# Editing a nanobody against a Streptomyces ferredoxin

The target was a ferredoxin from Streptomyces, possibly a single domain of it.

Target sequence: MTNGTVAAPTPAAPAALPGLTAAVREVLRLPTRDTVTDSQARGADCVWCGRGALNAETAVDLGEQHDETGTGWFPRACLKCAADRAHKGLFAHTPACEQCVDEAVLCPVGRALYRLVREGRRA

Starting nanobody, numbered sequentially along the chain: EVQLQASGGGLVQPGGSLRLSCAASGIILNNNMVSWYRQAPGKQREVVATILRNVPLEYQDSVEGRFTISRDMAKNTVYLQMNSLKPEDTAVYFCNALDPSKGSQEYWGQGTQVTVSS

A model of the two together, with the target as the first chain:
Amino acid sequence: MTNGTVAAPTPAAPAALPGLTAAVREVLRLPTRDTVTDSQARGADCVWCGRGALNAETAVDLGEQHDETGTGWFPRACLKCAADRAHKGLFAHTPACEQCVDEAVLCPVGRALYRLVREGRRA
Amino acid sequence: EVQLQASGGGLVQPGGSLRLSCAASGIILNNNMVSWYRQAPGKQREVVATILRNVPLEYQDSVEGRFTISRDMAKNTVYLQMNSLKPEDTAVYFCNALDPSKGSQEYWGQGTQVTVSS
């Protein structure tokens, strides 16, 4: 019996982070397909700053998007860019969000944005 | 010039209370995400509580229910009210402001020592 068992593939994103919802992605304001390079569109480079060498442990998967012709593209971002956009989004979202104001707690969108800010500060 | 000034630390018995203050000049704290961090001897600095505008965003599990972060906009000051203090709360406490308008620029205050001992 060999002890060289191949480990299962590592998940593409941290298992502890929930997937980004469409509402969260809207607050982050993704670029349009025609404003990014092919490398950004396939997720190899950060969709905002163009940083390459994104790794599976720290890259933020922004989910499949579709251009005006229906063609899919797969933006990802580095933690720093995602955190910076999430930080700005929190300041824009909280005063406009009735749930956040009335309950003095973050709504689900606000909580997801805050997690991105926290993760970027660790990187 | 931006300055954050943390104060209010001291020596207190277990079960006691302290209120830390983080006062700022050169920035408006309401336009920043403000956090209290602490660092115990031999340990990494860790977040204790975070506030954005009037909304507390997070408390560390070990302090939830005992600590309250709040702000006084008129005094440009953020507070950390610490109740039911335990020896494990002994640390240097720092305030931090994160400014979203400048690429999430950070500002750190000098620390204030909190010691909980009988």

Nothing here was measured in a lab: every structure and every outcome was computed.

## 1. Ser104 to Tyr

When the binder's Ser104 was changed to Tyr, the modeled complex was strongly destabilized. In the starting design, this CDR3 serine donated a hydrogen bond to the target's Asp84. With tyrosine there, the binder could no longer be placed reliably on the target, so there were no new contacts to interpret.

Tyrosine also has a hydroxyl, but carries it at the far end of a rigid ring, where it probably could not stand in for serine's. The starting design remained the reference.

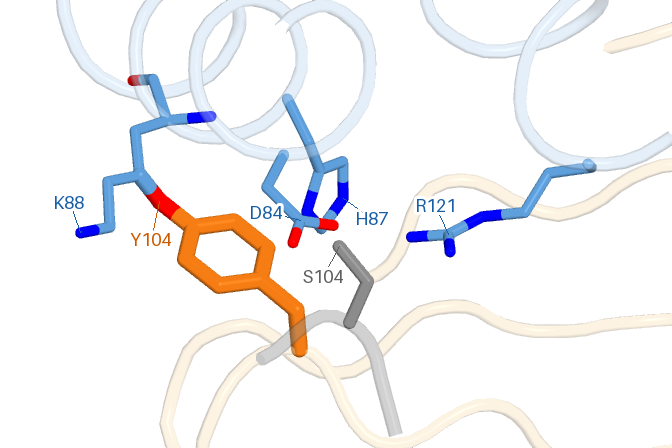
Binder Ser104 to Tyr near the target's Asp84, His87, Lys88 and Arg121, with the old side chain in gray, the new one in orange and target residues in blue. The close-ups each come from a single predicted structure, whose polar contacts are dashed; the description keeps to bonds found in a majority of the models.

## 2. Arg53 to Phe

With Arg53 changed to Phe in CDR2, the binder was predicted to bind more avidly. The arginine had rested against the target's Phe91 and hydrogen-bonded to its backbone. Phenylalanine gave up that bond but lay against Phe91, Thr94 and Pro95, while the binder's Leu52 lost touch with Thr94.

This patch of the target offers an aromatic ring, a methyl group and a proline ring. Covering it with a flat, nonpolar side chain was plausibly worth more than a hydrogen bond from a flexible, charged one. The variant became the reference.

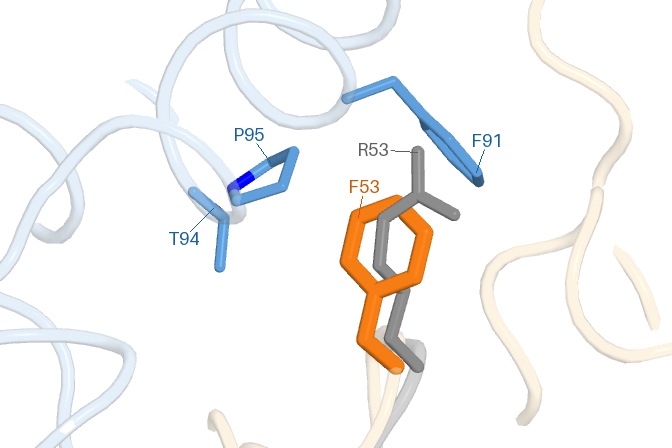
Binder Arg53 to Phe, with the target's Phe91, Thr94 and Pro95.

## 3. Ser104 to Leu

Once Ser104 was changed to Leu, the nanobody became a much weaker binder in the prediction. In the reference, the serine was hydrogen-bonded to the target's Asp84 and His87. Leucine's side chain cannot make such bonds, and the variant found no dependable binding position, which left the exact cause unclear. The edit was dropped.

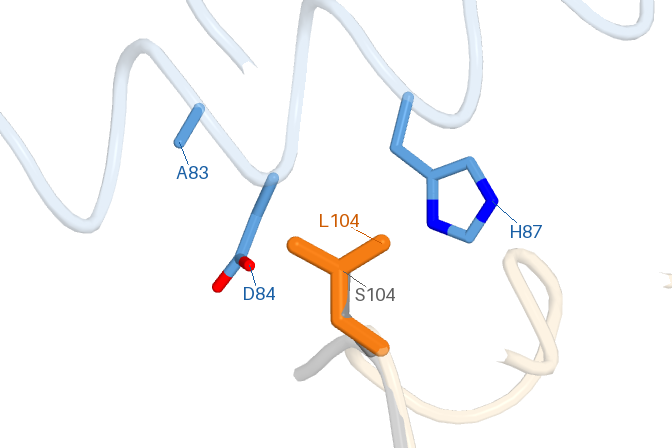
Binder Ser104 to Leu, with the variant laid onto the earlier design's pose beside the target's Ala83, Asp84 and His87.

## 4. Leu52 to Ile

The Leu52 to Ile variant's affinity was estimated to be higher than that of the reference. Isoleucine kept this CDR2 position's contacts with the target's Leu90 and Phe91 and brought Thr94 back within reach. Elsewhere, the binder's Met33 met Phe91, and its Ser35 and Tyr37 formed hydrogen bonds to the target's Arg118. The binder's Leu57 left the target's Leu106, and its Asn96 lost a hydrogen bond to the target's Arg121.

Leucine and isoleucine are the same size but branch at different carbons. The new shape may have seated the binder a little differently, so the gain could have come from the wider rearrangement as well as from local fit. Ile52 joined Phe53 in the reference.

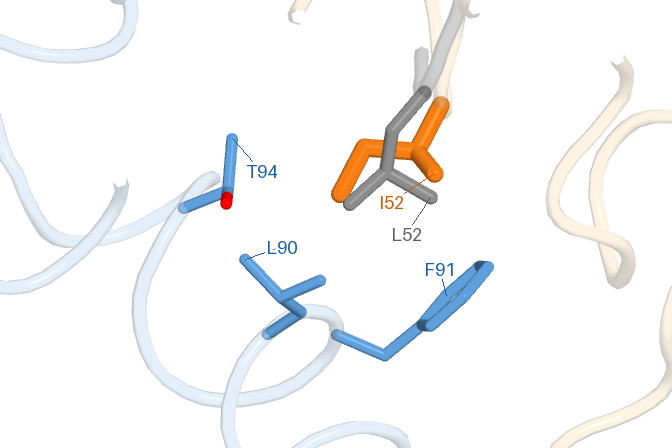
Binder Leu52 to Ile, with the target's Leu90, Phe91 and Thr94.

## 5. Pro100 to Ser

Predicted affinity fell sharply after Pro100 was changed to Ser. The CDR3 proline had nestled against the target's His87, Lys88 and Phe91, and serine retained only His87 and Phe91. The binder's Phe53 picked up Thr94, but its Met33 came away from Phe91.

Proline supplies a nonpolar ring and restricts the backbone. Serine does neither, so it may have both thinned the packing and loosened the loop. Pro100 was kept.

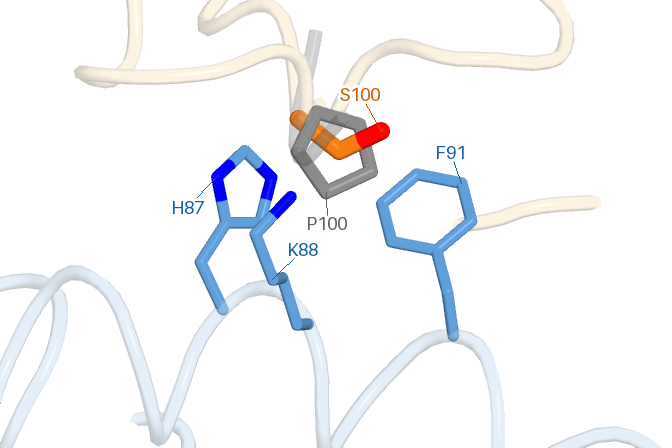
Binder Pro100 to Ser, with the target's His87, Lys88 and Phe91.

## 6. Gly103 to Tyr

Modeling Gly103 to Tyr in CDR3 gave a far less stable complex. Glycine had only grazed the target's Lys80 and Asp84, whereas tyrosine pressed against them. Established contacts disappeared, however: the binder's Ser104 lost its hydrogen bond to His87, Pro100 left Lys88, and Met33 left Phe91.

Glycine allows backbone shapes that other residues resist, and a bulky replacement may have pushed the loop out of position. The added surface did not compensate, and the reference stood.

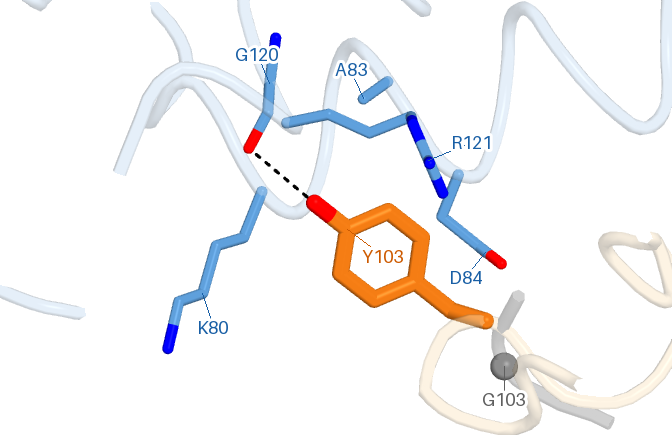
Binder Gly103 to Tyr, with the target's Lys80, Ala83, Asp84, Gly120 and Arg121.

## 7. Phe53 to Met

With Phe53 changed to Met, the binder was expected to bind less avidly. In the current reference, the phenylalanine touched the target's Phe91 and Pro95. Methionine reached these and Thr94 too, although the binder's Met33 lost its contact with Phe91.

Touching more residues was not enough. Phenylalanine had now outperformed both arginine and methionine, which suggested that a rigid aromatic face suited this patch better than a flexible chain, charged or not. Phe53 stayed.

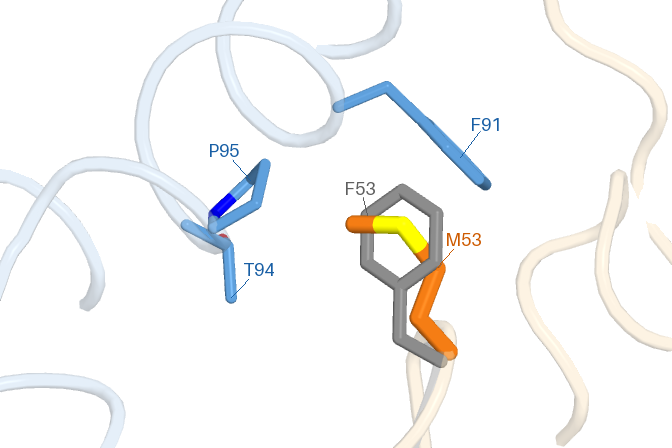
Binder Phe53 to Met, with the target's Phe91, Thr94 and Pro95.

## 8. Ser104 to Leu, alongside Ile52

Once Ser104 to Leu was introduced into the reference that carried Ile52, the nanobody was predicted to be neither a tighter nor a weaker binder. Leucine traded serine's hydrogen bonds to Asp84 and His87 for packing against the target's Lys80 and Ala83. The binder's Phe53 gained Thr94, its Asn96 bonded to Arg121, and the backbone of its Pro100 bonded to Lys88. Meanwhile, its Ser35, Tyr37 and Thr50 all lost hydrogen bonds to the target's Arg118.

These gains and losses may have roughly canceled. The same edit had fared very badly in variant 3, so its effect seemed to depend on the rest of the binder, though the contacts did not show how. Ser104 was retained.

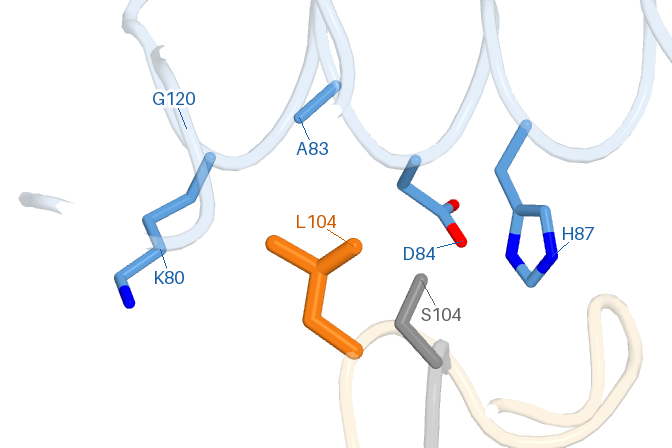
Binder Ser104 to Leu, with the target's Lys80, Ala83, Asp84, His87 and Gly120.

## 9. Glu58 to Phe

The estimated affinity of the Glu58 to Phe variant was close to that of the reference. This CDR2 glutamate had both leaned on the target's Tyr114 and hydrogen-bonded to it, and phenylalanine kept only the packing. The binder's Val47 gained contact with Arg118, while its Ser35 and Thr50 lost their bonds to that arginine and its Leu57 left Tyr114.

Tyrosine can partner a polar group through its hydroxyl or a nonpolar one through its ring, which may explain why such different residues performed alike. With nothing gained, Glu58 stayed.

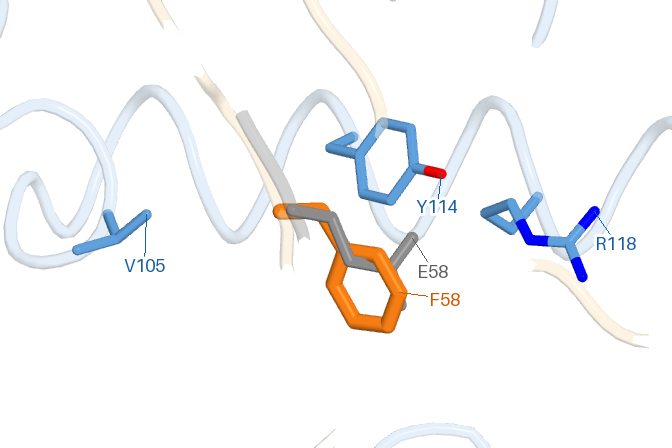
Binder Glu58 to Phe, with the target's Val105, Tyr114 and Arg118.

## 10. Val55 to Ile

Predicted affinity improved after Val55 was changed to Ile in CDR2. Valine had been resting on the target's Thr94. Isoleucine held that contact and extended to the target's Val101, with no changes seen elsewhere.

Isoleucine keeps valine's branch next to the backbone and adds one carbon. That apparently let it reach a further nonpolar surface without disturbing the existing fit. The new reference carried Ile52, Phe53 and Ile55.

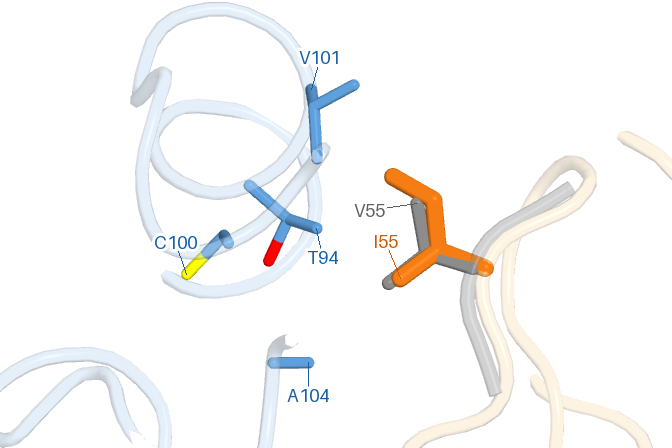
Binder Val55 to Ile, with the target's Thr94, Cys100, Val101 and Ala104.

## 11. Leu98 to Val

When Leu98 to Val was modeled in CDR3, the complex was destabilized. Valine touched the same target residues as leucine, His87 and Arg121, and the binder's Asn96 even regained its hydrogen bond to Arg121.

The contacts alone did not explain the loss. One possibility was that the shorter valine filled the space between the histidine and the arginine less completely. Leu98 was kept.

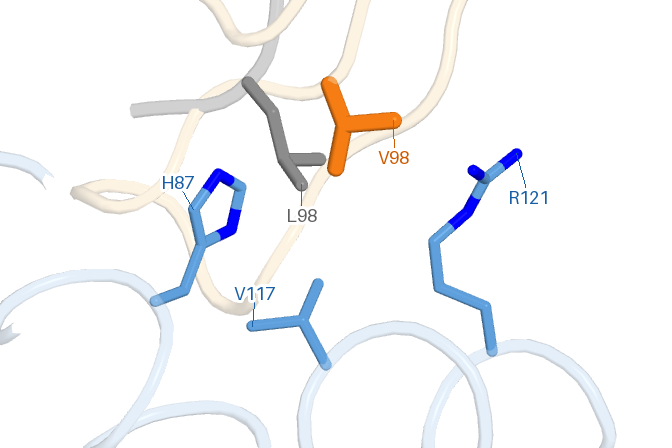
Binder Leu98 to Val, with the target's His87, Val117 and Arg121.

## 12. Leu57 to Ile

With Leu57 changed to Ile in CDR2, the binder was predicted to bind far less avidly. Leucine had bridged the target's Leu90 and Tyr114. Isoleucine stayed on Tyr114 but exchanged Leu90 for the target's Ala104. Next door, the binder's Glu58 lost its hydrogen bond to Tyr114 and formed a salt bridge with the target's Arg111.

The swap that had helped at position 52 was costly here, perhaps because branching nearer the backbone drew the side chain away from Leu90 and shifted its neighbor. The reference was unchanged.

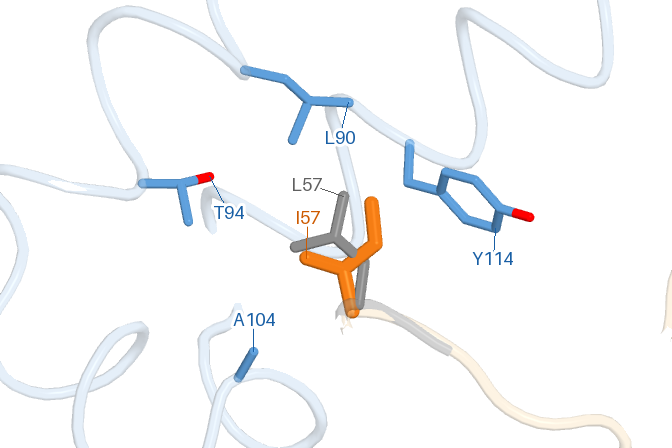
Binder Leu57 to Ile, with the old binder laid onto the new pose beside the target's Leu90, Thr94, Ala104 and Tyr114.

## 13. Ser104 to Ala

Once the binder's Ser104 was changed to Ala, the nanobody became a weaker binder in the model. The hydrogen bonds to the target's Asp84 and His87 vanished, and alanine merely brushed Asp84. A restored bond from the binder's Asn96 to Arg121 did not make up the difference.

Alanine is serine without the hydroxyl, so this was the cleanest evidence that the hydroxyl contributed and that small size was not sufficient. Ser104 remained.

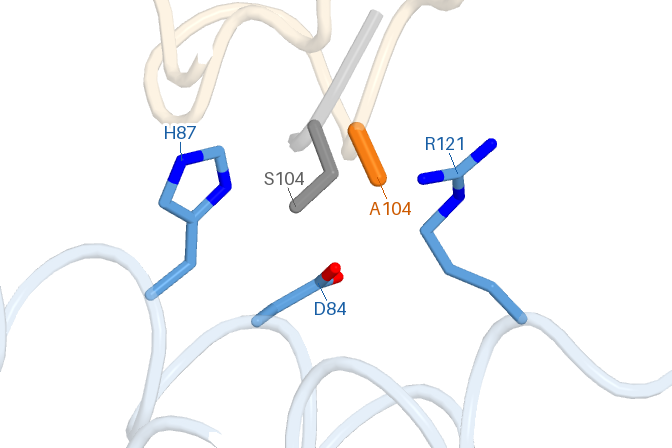
Binder Ser104 to Ala, with the target's Asp84, His87 and Arg121.

## 14. Ile55 to Leu

The Ile55 to Leu variant was estimated to have lower affinity than the reference. Leucine still reached the target's Val101 but let go of Thr94.

Valine had touched Thr94 without Val101, and leucine did the reverse. Only isoleucine spanned the two, probably because it combined an early branch with enough length. Ile55 stayed.

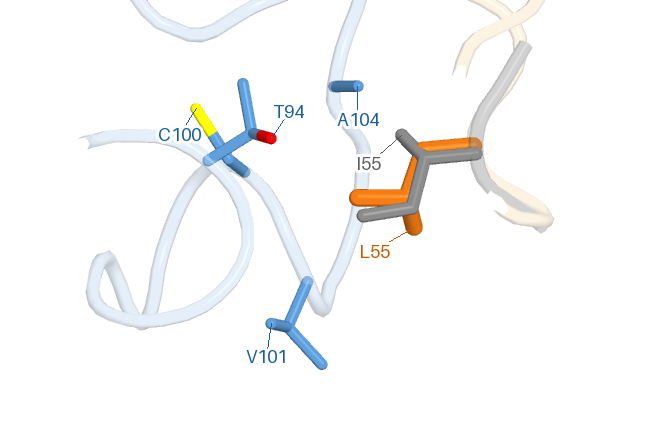
Binder Ile55 to Leu, with the target's Thr94, Cys100, Val101 and Ala104.

## 15. Ser104 to Lys

Computed affinity was greatly reduced after Ser104 was changed to Lys. Serine's hydrogen bonds to the target's Asp84 and His87 were gone, and lysine settled on no lasting partner. The binder's Pro100 also slipped off Lys88.

Lysine could in principle pair with Asp84, but it may have been too long for that spot, and the target's nearby Lys80, Lys88 and Arg121 may have repelled it. The edit was not kept.

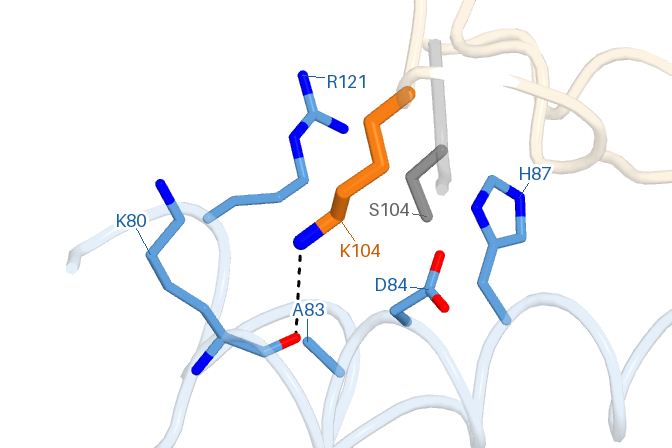
Binder Ser104 to Lys, with the target's Lys80, Ala83, Asp84, His87 and Arg121.

## What this target wants

The best design came from variant 10 and combined Leu52 to Ile, Arg53 to Phe and Val55 to Ile, all in CDR2. It was predicted to bind far better than the starting nanobody, although its modeled interface was only moderately certain.

Final sequence: EVQLQASGGGLVQPGGSLRLSCAASGIILNNNMVSWYRQAPGKQREVVATIIFNIPLEYQDSVEGRFTISRDMAKNTVYLQMNSLKPEDTAVYFCNALDPSKGSQEYWGQGTQVTVSS

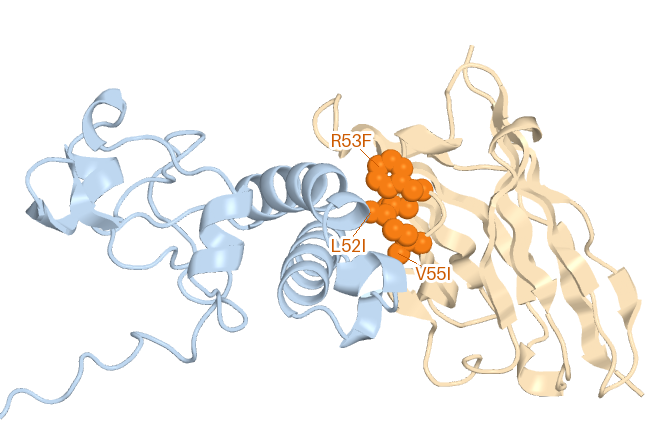
The final complex, with the target in pale blue, the binder in pale orange and the side chains that differ from the start as orange spheres.

The predictions favored carefully shaped nonpolar side chains in CDR2, set against the target's helices. That meant isoleucine at 52 for the target's Leu90, Phe91 and Thr94, and an aromatic ring at 53 for Phe91 and Pro95. It also meant isoleucine at 55 to span Thr94 and Val101, and leucine at 57 to span Leu90 and Tyr114. Position 58 accepted either glutamate or phenylalanine against Tyr114.

In CDR3, they favored the original residues: Leu98 against the target's His87 and Arg121, Pro100 against His87, Lys88 and Phe91, Gly103 beside Lys80 and Asp84, and Ser104 bonding to Asp84 and His87. The binder's Met33, Ser35, Tyr37 and Thr50 were never edited, but also supported the modeled interface. Met33 packed against His87, Phe91, Tyr114 and Val117, and the others hydrogen-bonded to Arg118.

The predictions argued against flexible chains at 53, a shorter side chain at 98, serine at 100 and a bulky ring at 103. At 104, tyrosine, lysine and alanine all did worse than serine, and leucine at best matched it. Above all, they argued against treating leucine and isoleucine as interchangeable, since each position preferred its own shape.